Side-chain swaps in a minibinder against a bacterial NUDIX protein

The target is a predicted NTP pyrophosphohydrolase of the NUDIX family, from bacteria.

Target sequence: MKNSAGLLIYRNIDNRIEVFLVHPGGPFWKNKDAASWSIPKGEFEEGEDPLEAAKREFSEETNLEVPEGKLVALEPVKQPSRKIVHVWYLKGNLDDSLIRSNMFELEWPPKSGKMQEFPEVDKANWYSLGEAKYKIHKGQIAIIEQLEKALGLQPIMPLSEAENTRQGSLF

Starting binder sequence: MEIYIQYMRFGGKRWRVIYHEVDGPPEDVDDIVYRDDDYIILYMPMEIDGEKGVYKVIITRIDQ

The predicted pose of the binder on its target:
């Protein structure tokens, strides 16, 4: 059984709950936005503490420090591949412009003989809960829903109709 | 119908990428057909070896 661990970091800005998501880099993902984002997460082996794995993967994927705060476990989420994702949430704030990603190499275009480097994470952002449900990988929507329940919020409809970007706020 | 295969390291893991030229993405199907941590299927336009096309791209983790 494969296990992954990740962090769901949220903040409250002007009475709007936002969550921190990352976007995979490289040519396969460059033009994909909806259902393409993820919480920072990664696989861990038996013997590693899942919370420590979540913190490690966060730092490896973003080169940011985990915010100080109370870490609260969510119910593990089963993905279609039968992989289990263990998630902790915490309240915190981060400057998403400061991420620095590991790089990977790929011959691109295929058969070109040109080896190129691409970031494994090409961007991060804060999204309101409704925006997050639209942006996040579909197998992770349950993670957002668990946060809503944990914070005592009503389930929020995904995407633009319910979550139009607030103009002139902090982002 | 042409198939191209390449390999990469991503996230500290080894991956196989298969490119399968198709006539076009199915109508009303998202560009990302399937995704989990070890297996991704998507469509993308690209040019391989000087020929433009639409490719079904299958990305599979191989080092379990």
């Amino acid at each position: 059984m494969k296990n992954s661990a990740g962090l769901l970091i949220y903040r409250n800005i002007d009475n709007r709950i936002e969550v921190f998501l990352v976007h995979p880099g490289g040519p396969f993902w460059k033009n994909k936005d909806a259902a393409s984002w993820s919480i920072p997460k990664g696989e861990f082996e038996e013997g590693e503490d899942p919370l420590e794995a979540a913190k490690r993967e966060f730092s490896e994927e973003t080169n940011l420090e985990v915010p100080e705060g109370k870490l609260v476990a969510l119910e593990p989420v089963k993905q279609p591949s039968r992989k289990i994702v263990h998630v902790w949430y915490l309240k915190g704030n981060l400057d998403d412009s400061l991420i620095r990603s590991n790089m990977f190499e790929l011959e691109w275009p295929p058969k070109s003989g040109k080896m190129q480097e691409f970031p494994e994470v090409d961007k991060a952002n804060w999204y309101s809960l409704g925006e997050a449900k639209y942006k996040i990988h579909k197998g992770q929507i349950a993670i957002i829903e668990q946060l809503e329940k944990a914070l005592g919020l009503q389930p929020i409809m995904p995407l633009s109709e319910a979550e139009n970007t607030r103009q002139g706020s902090l982002f | 119908m042409e198939i191209y295969i390449q390999y990469m390291r991503f996230g500290g893991k080894r991956w196989r990428v298969i490119y399968h030229e198709v006539d076009g993405p199915p109508e009303d199907v998202d560009d990302i057909v399937y995704r989990d941590d070890d297996y991704i299927i998507l469509y993308m336009p690209m040019e391989i070896d000087g020929e433009k096309g639409v490719y079904k791209v299958i990305i599979t983790r191989i080092d379990q």

All structures and effects described here are computed rather than measured, and rest on a model's assessment of the predicted interface.

1. The starting binder is the first reference, and each design is made from and compared with the current one. Swapping tyrosine 4 to arginine, phenylalanine 10 to asparagine and aspartate 37 to tyrosine makes the modelled interface deteriorate sharply. In the reference, binder Tyr4 lies against target Lys111, binder Phe10 against target Phe104 and Glu120, and binder Asp37 forms a salt bridge with target Lys41. The new design cannot be placed reliably, so lost aromatic packing and charge pairing are only inferred causes.

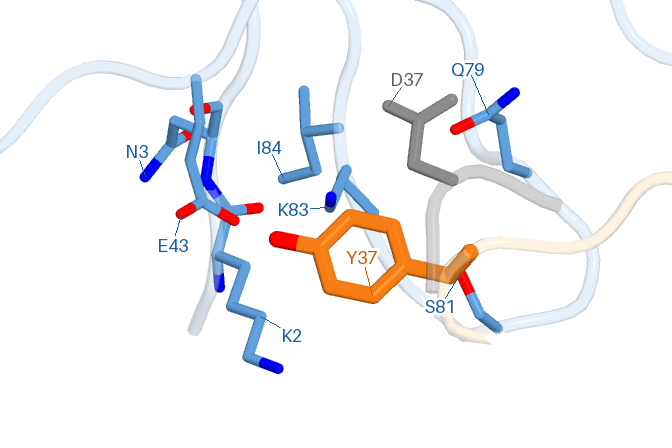
Aspartate 37 to tyrosine, overlaid on the reference pose, with the old side chain gray, the new one orange and target residues including Ser81 and Lys83 blue. Each close-up shows one of several predicted models, with close polar atoms joined by dashes; the text goes by what most predictions agree on, which may be fewer bonds.

2. Swapping aspartate 38 to arginine, leucine 42 to arginine and glutamate 47 to lysine is predicted to be harmless. Binder Arg38 pairs with target Glu43, replacing a like-charge approach but giving up a salt bridge to target Lys83, so the effects may cancel. Binder position 42 moves from target Lys32 to Phe28, while position 47 remains peripheral.

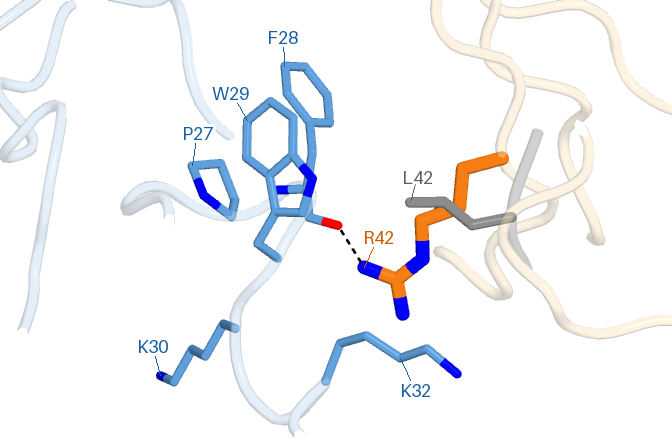
Leucine 42 to arginine, beside target Phe28, Trp29 and Lys32.

3. With glutamine 6 to histidine, aspartate 49 to methionine and isoleucine 59 to tryptophan, the modelled interface holds level. The binder loses a hydrogen bond to the backbone of target Glu107 and a salt bridge to target Lys111. Added packing may compensate, as binder His6 reaches target Pro110 and binder Trp59 spans target Phe28 and Trp29.

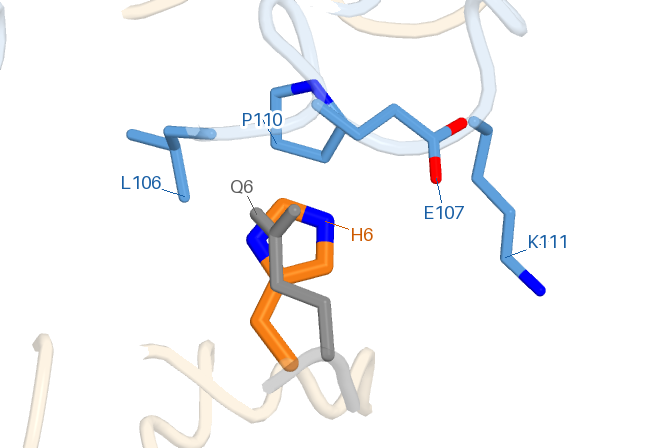
Glutamine 6 to histidine, near target Leu106, Glu107 and Pro110.

4. A design swapping leucine 42 to glutamate, isoleucine 48 to arginine and aspartate 49 to tryptophan is about as likely to bind as the reference, by the model. Binder Trp49 covers target Trp108, Pro109 and Pro110, a ring-rich surface suited to an aromatic. This may offset the contacts lost with target Lys111 and the approach of binder Arg48 to the similarly charged target Lys32. Binder Glu42 rests against target Phe28.

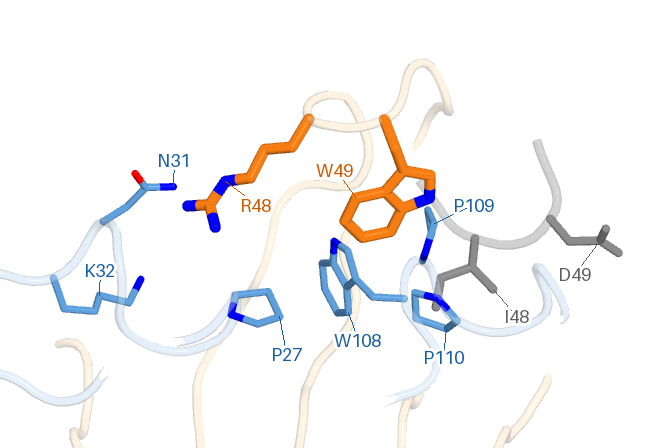
Aspartate 49 to tryptophan and isoleucine 48 to arginine, with the old binder overlaid on the new pose, near target Lys32, Trp108 and Pro110.

5. Swapping glycine 11 to asparagine, arginine 35 to glutamate and isoleucine 40 to leucine is predicted to be very harmful. In the reference, binder Gly11 hydrogen-bonds through its backbone to target Glu120, binder Arg35 lies against target Trp29 and His137, and binder Ile40 meets the same tryptophan. No dependable pose emerges to show which swap matters.

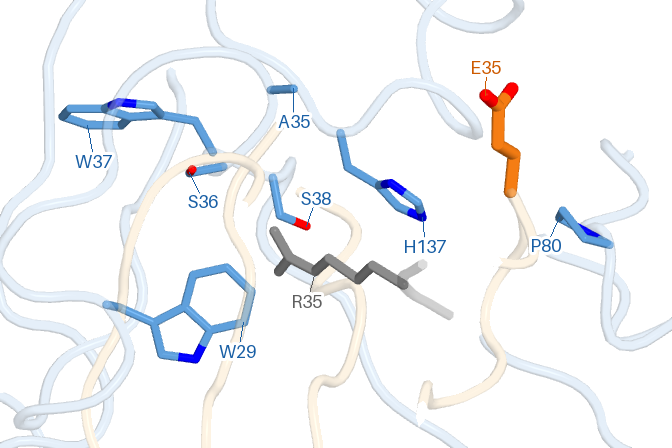
Arginine 35 to glutamate, overlaid on the reference pose, near target Trp29, Ser36 and His137.

6. Lysine 13 to histidine, aspartate 38 to glutamate and leucine 42 to isoleucine leave the modelled interface about as good as before. Binder Glu38 stays near the like charge of target Glu43 and no longer pairs with target Lys83, suggesting that this bridge is dispensable. Binder His13 remains marginal, and binder position 42 exchanges target Lys32 for Phe28.

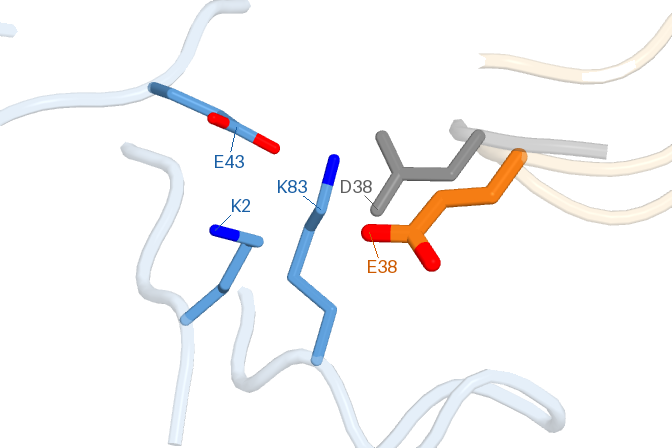
Aspartate 38 to glutamate, among target Lys2, Glu43 and Lys83.

7. With glycine 11 to phenylalanine, valine 33 to leucine and isoleucine 40 to leucine, the modelled interface improves, and this design becomes the reference. Binder Phe11, in a loop, keeps the backbone hydrogen bond to target Glu120 and adds a ring against target Glu61, Glu120 and Val121. Binder Leu33 makes no lasting contact, and binder Leu40 still meets target Trp29. Filling the space beside glycine is the likeliest explanation, although that swap is not isolated.

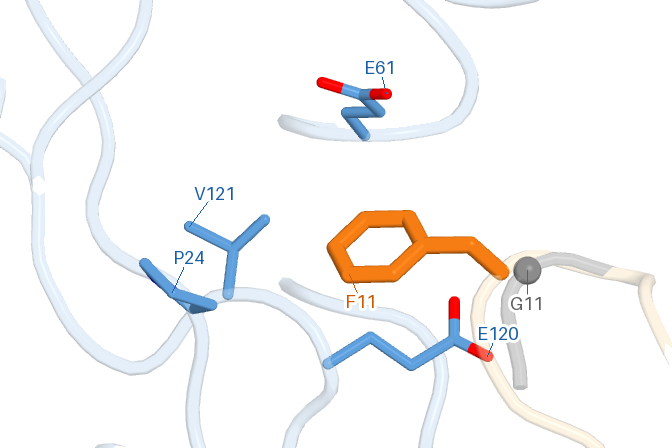
Glycine 11 to phenylalanine, beside target Glu61, Glu120 and Val121.

8. Swapping valine 17 to isoleucine, histidine 20 to tyrosine and glutamate 51 to valine is predicted to be neutral. Binder Ile17 touches target Phe28 as valine does, and its extra carbon finds no new partner. The other swapped positions do not engage the target consistently.

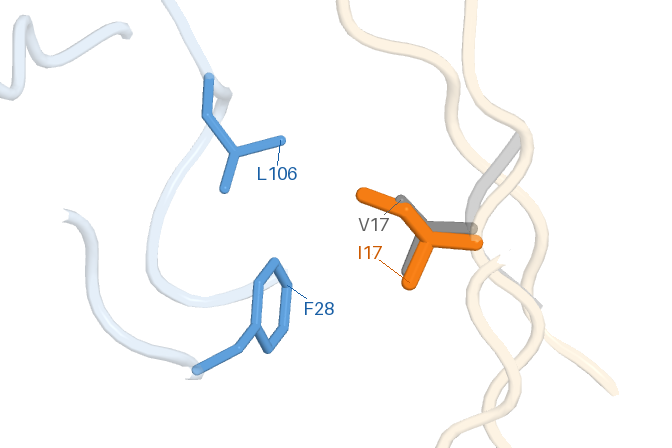
Valine 17 to isoleucine, near target Phe28 and Leu106.

9. Phenylalanine 10 to aspartate, phenylalanine 11 to valine and glutamine 64 to aspartate give what is expected to be a much weaker binder. Binder Asp10 loses the contact with target Trp29 and puts a negative charge beside target Glu120. Binder Val11 loses target Glu61, Val121 and the backbone hydrogen bond, whereas binder position 64 has little contact to lose. Reduced packing and charge repulsion probably combine.

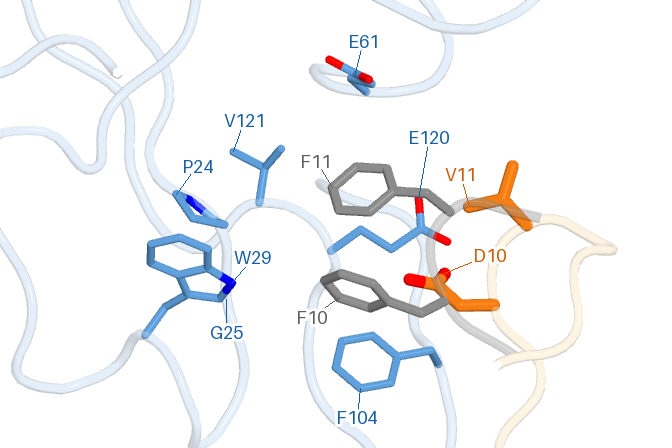
Phenylalanine 10 to aspartate and phenylalanine 11 to valine, near target Phe104, Glu120 and Val121.

10. On swapping arginine 9 to valine, arginine 35 to glutamate and arginine 61 to glutamate, the modelled interface deteriorates. Binder Glu61 gains a salt bridge to target Lys2, but faces target Glu43, the arginine's partner, with a like charge. Binder Glu35 keeps contact with target His137 and adds Trp29, and binder Val9 stays peripheral. The charge reversals are plausible causes, but the contacts do not settle the matter.

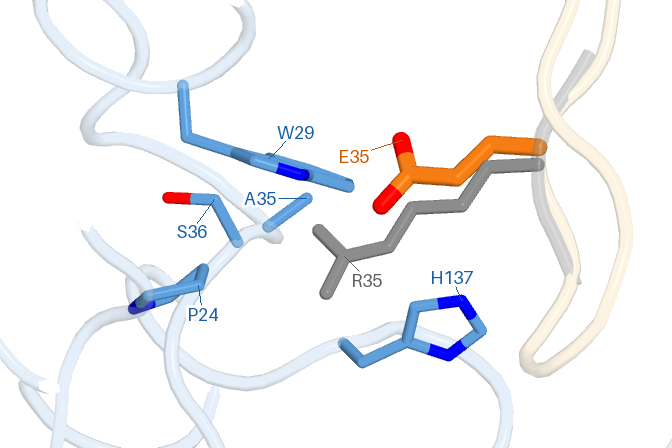
Arginine 35 to glutamate, beside target Trp29, Ala35 and His137.

11. Tyrosine 4 to leucine, methionine 8 to tryptophan and aspartate 49 to serine make the design less likely to bind, by the model. Binder Leu4 lacks the tyrosine's hydrogen bond to target Glu107 and its contact with target Pro110. Binder Trp8, despite its size, loses target Trp29, and binder Ser49 cannot form the salt bridge to target Lys111. Designs 3 and 4 tolerate losing that bridge, which points toward binder positions 4 and 8.

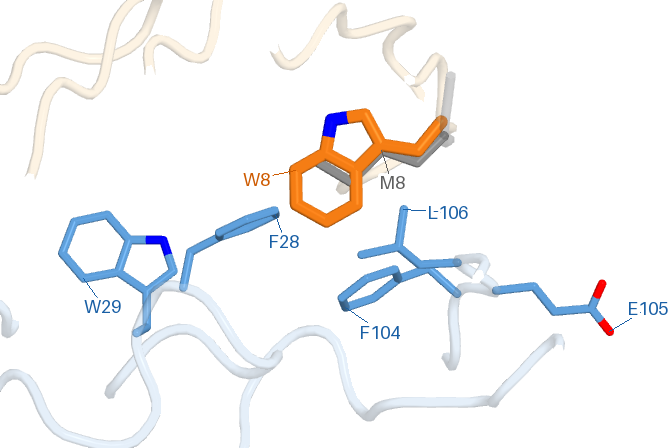
Methionine 8 to tryptophan, among target Phe28, Trp29, Phe104 and Leu106.

12. Swapping arginine 9 to lysine, aspartate 28 to glutamate and tyrosine 43 to leucine is predicted to be harmless. Binder position 9 only grazes target Phe104 and Glu120 with either side chain, and the other two have no persistent target partner. Contacts shift elsewhere with little net effect.

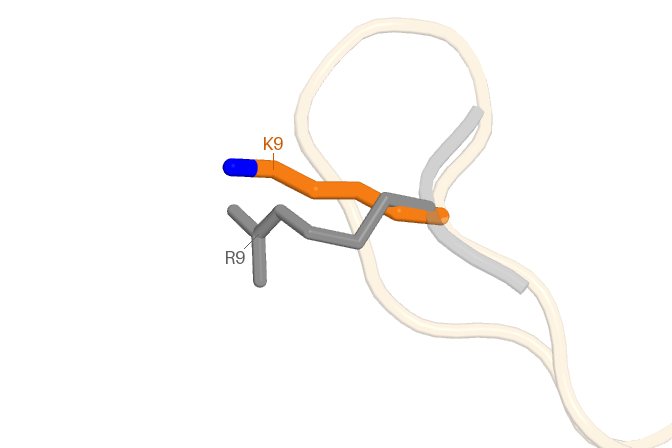
Arginine 9 to lysine, with no target residue near enough to draw.

13. Aspartate 28 to glutamate, arginine 35 to glutamine and leucine 40 to isoleucine yield a design expected to bind about as well as the reference. Binder Gln35 still lies against target His137 and hydrogen-bonds to it through the binder backbone, so a positive charge seems unnecessary here. Binder Glu28 has no stable partner. Binder Ile40 keeps target Trp29, suggesting that leucine contributes little to the gain in design 7.

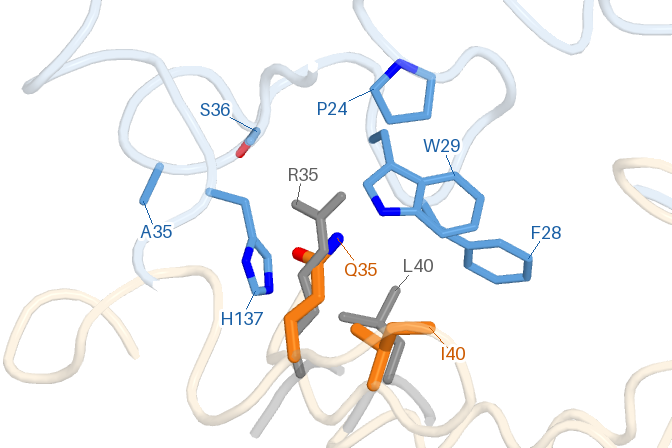
Arginine 35 to glutamine and leucine 40 to isoleucine, near target Trp29 and His137.

14. Together, tyrosine 4 to asparagine, phenylalanine 11 to leucine and aspartate 37 to methionine are predicted to be harmful. Binder Asn4 hydrogen-bonds to target Lys111 but loses target Glu107 and Pro110, and binder Leu11 no longer reaches target Glu61 or Val121. Uncharged binder Met37 trades salt bridges with target Lys41 and Lys83 for contact with target Pro80. Any of these losses may contribute, even though binder Asp36 takes over the Lys41 pairing.

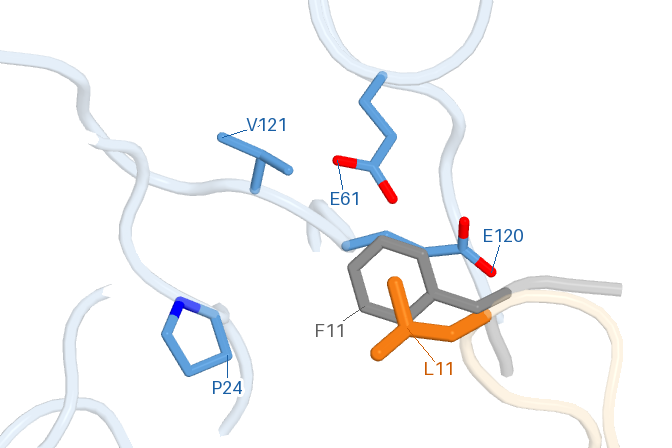
Phenylalanine 11 to leucine, beside target Glu61, Glu120 and Val121.

15. Together, aspartate 31 to lysine, tyrosine 34 to lysine and tyrosine 43 to leucine are predicted to be helpful, and this design becomes the reference. Binder Lys31 only brushes target Lys32, and the other two make no sustained contact, so their own contacts do not explain the gain. The effect may be indirect: binder Asp30 now pairs with target Lys32, binder Ile32 meets target Trp29, and binder Asp36 hydrogen-bonds to the backbone of target Ser81.

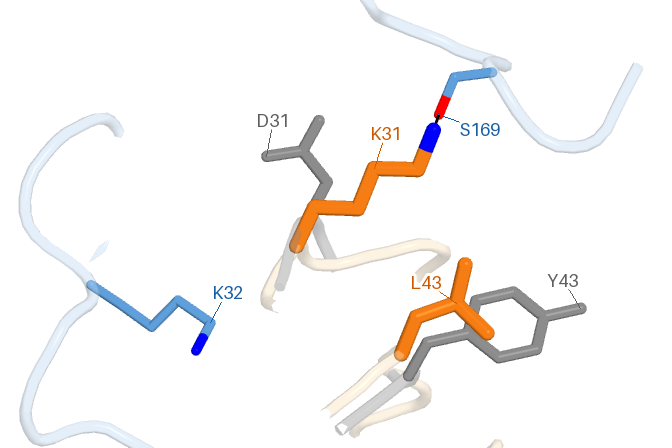
Aspartate 31 to lysine and tyrosine 43 to leucine, with target Lys32 and Ser169.

16. After swapping isoleucine 32 to valine, arginine 35 to tyrosine and methionine 46 to leucine, the modelled interface is neither clearly better nor worse. The shorter binder Val32 and Leu46 lose target Trp29 and Pro110, respectively. Binder Tyr35 may compensate, keeping the arginine's partners while adding packing against target Ala35 and a hydrogen bond to the backbone of target Lys138.

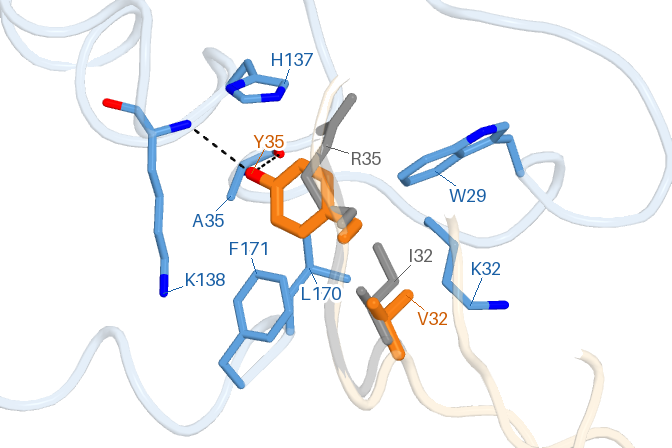
Arginine 35 to tyrosine and isoleucine 32 to valine, near target Trp29, Lys32, Ala35 and His137.

17. A design with isoleucine 32 to valine, aspartate 37 to serine and arginine 61 to glycine is expected to be a weaker binder. Binder Ser37 hydrogen-bonds to target Ser81 but forfeits the salt bridges with target Lys41 and Lys83, and binder Gly61 loses the one with target Glu43. Since Val32 is tolerated in design 16, the missing charge pairs are the likelier cause.

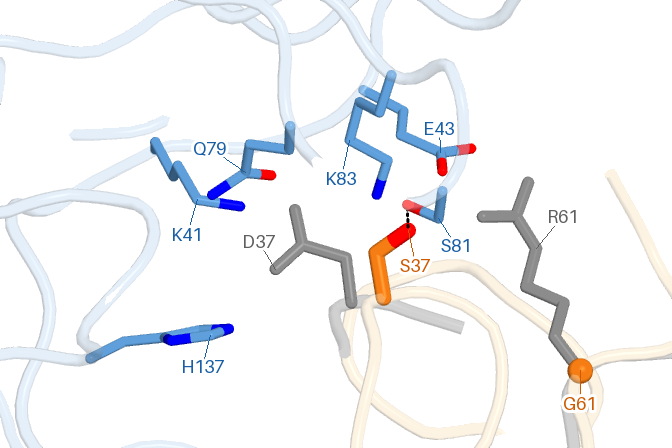
Aspartate 37 to serine and arginine 61 to glycine, near target Lys41, Glu43, Ser81 and Lys83.

Design 15 is the best overall, with a confidently predicted interface that improves on the start. It carries binder Phe11, Leu33 and Leu40 from design 7, together with Lys31, Lys34 and Leu43.

Final binder sequence: MEIYIQYMRFFGKRWRVIYHEVDGPPEDVDKILKRDDDYLILLMPMEIDGEKGVYKVIITRIDQ

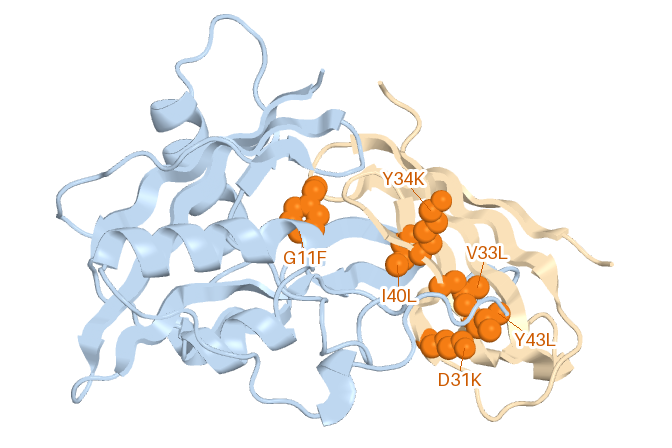
The whole final complex, with the target pale blue, the binder pale orange and the side chains that differ from the start as orange spheres.

The predictions favor a hydrophobic sheet face over the target's aromatic loops. Binder Met8, Val17, Tyr19, Met44, Val57 and Ile59 surround target Phe28, binder Ile32 and Leu40 meet target Trp29, and binder Tyr19 and Met46 cover target Trp108 and Pro110. They also favor aromatic binder residues at three positions: Tyr4 against target Glu107 and Pro110, Phe10 against target Phe104, and Phe11 against target Glu61, Glu120 and Val121.

Among polar positions, the predictions favor an acid at binder position 37 for target Lys41 and Lys83, and arginine at binder position 61 for target Glu43. Binder position 35, beside target His137, accepts arginine, glutamine or tyrosine, and binder positions 38 and 42 tolerate either charge. The modelled results argue against nonaromatic residues at binder positions 4, 10 and 11, tryptophan at 8, acids at 10, 35 and 61, and removing the charge at 37 or 61. Because every design combines several swaps, each of these preferences is an inference.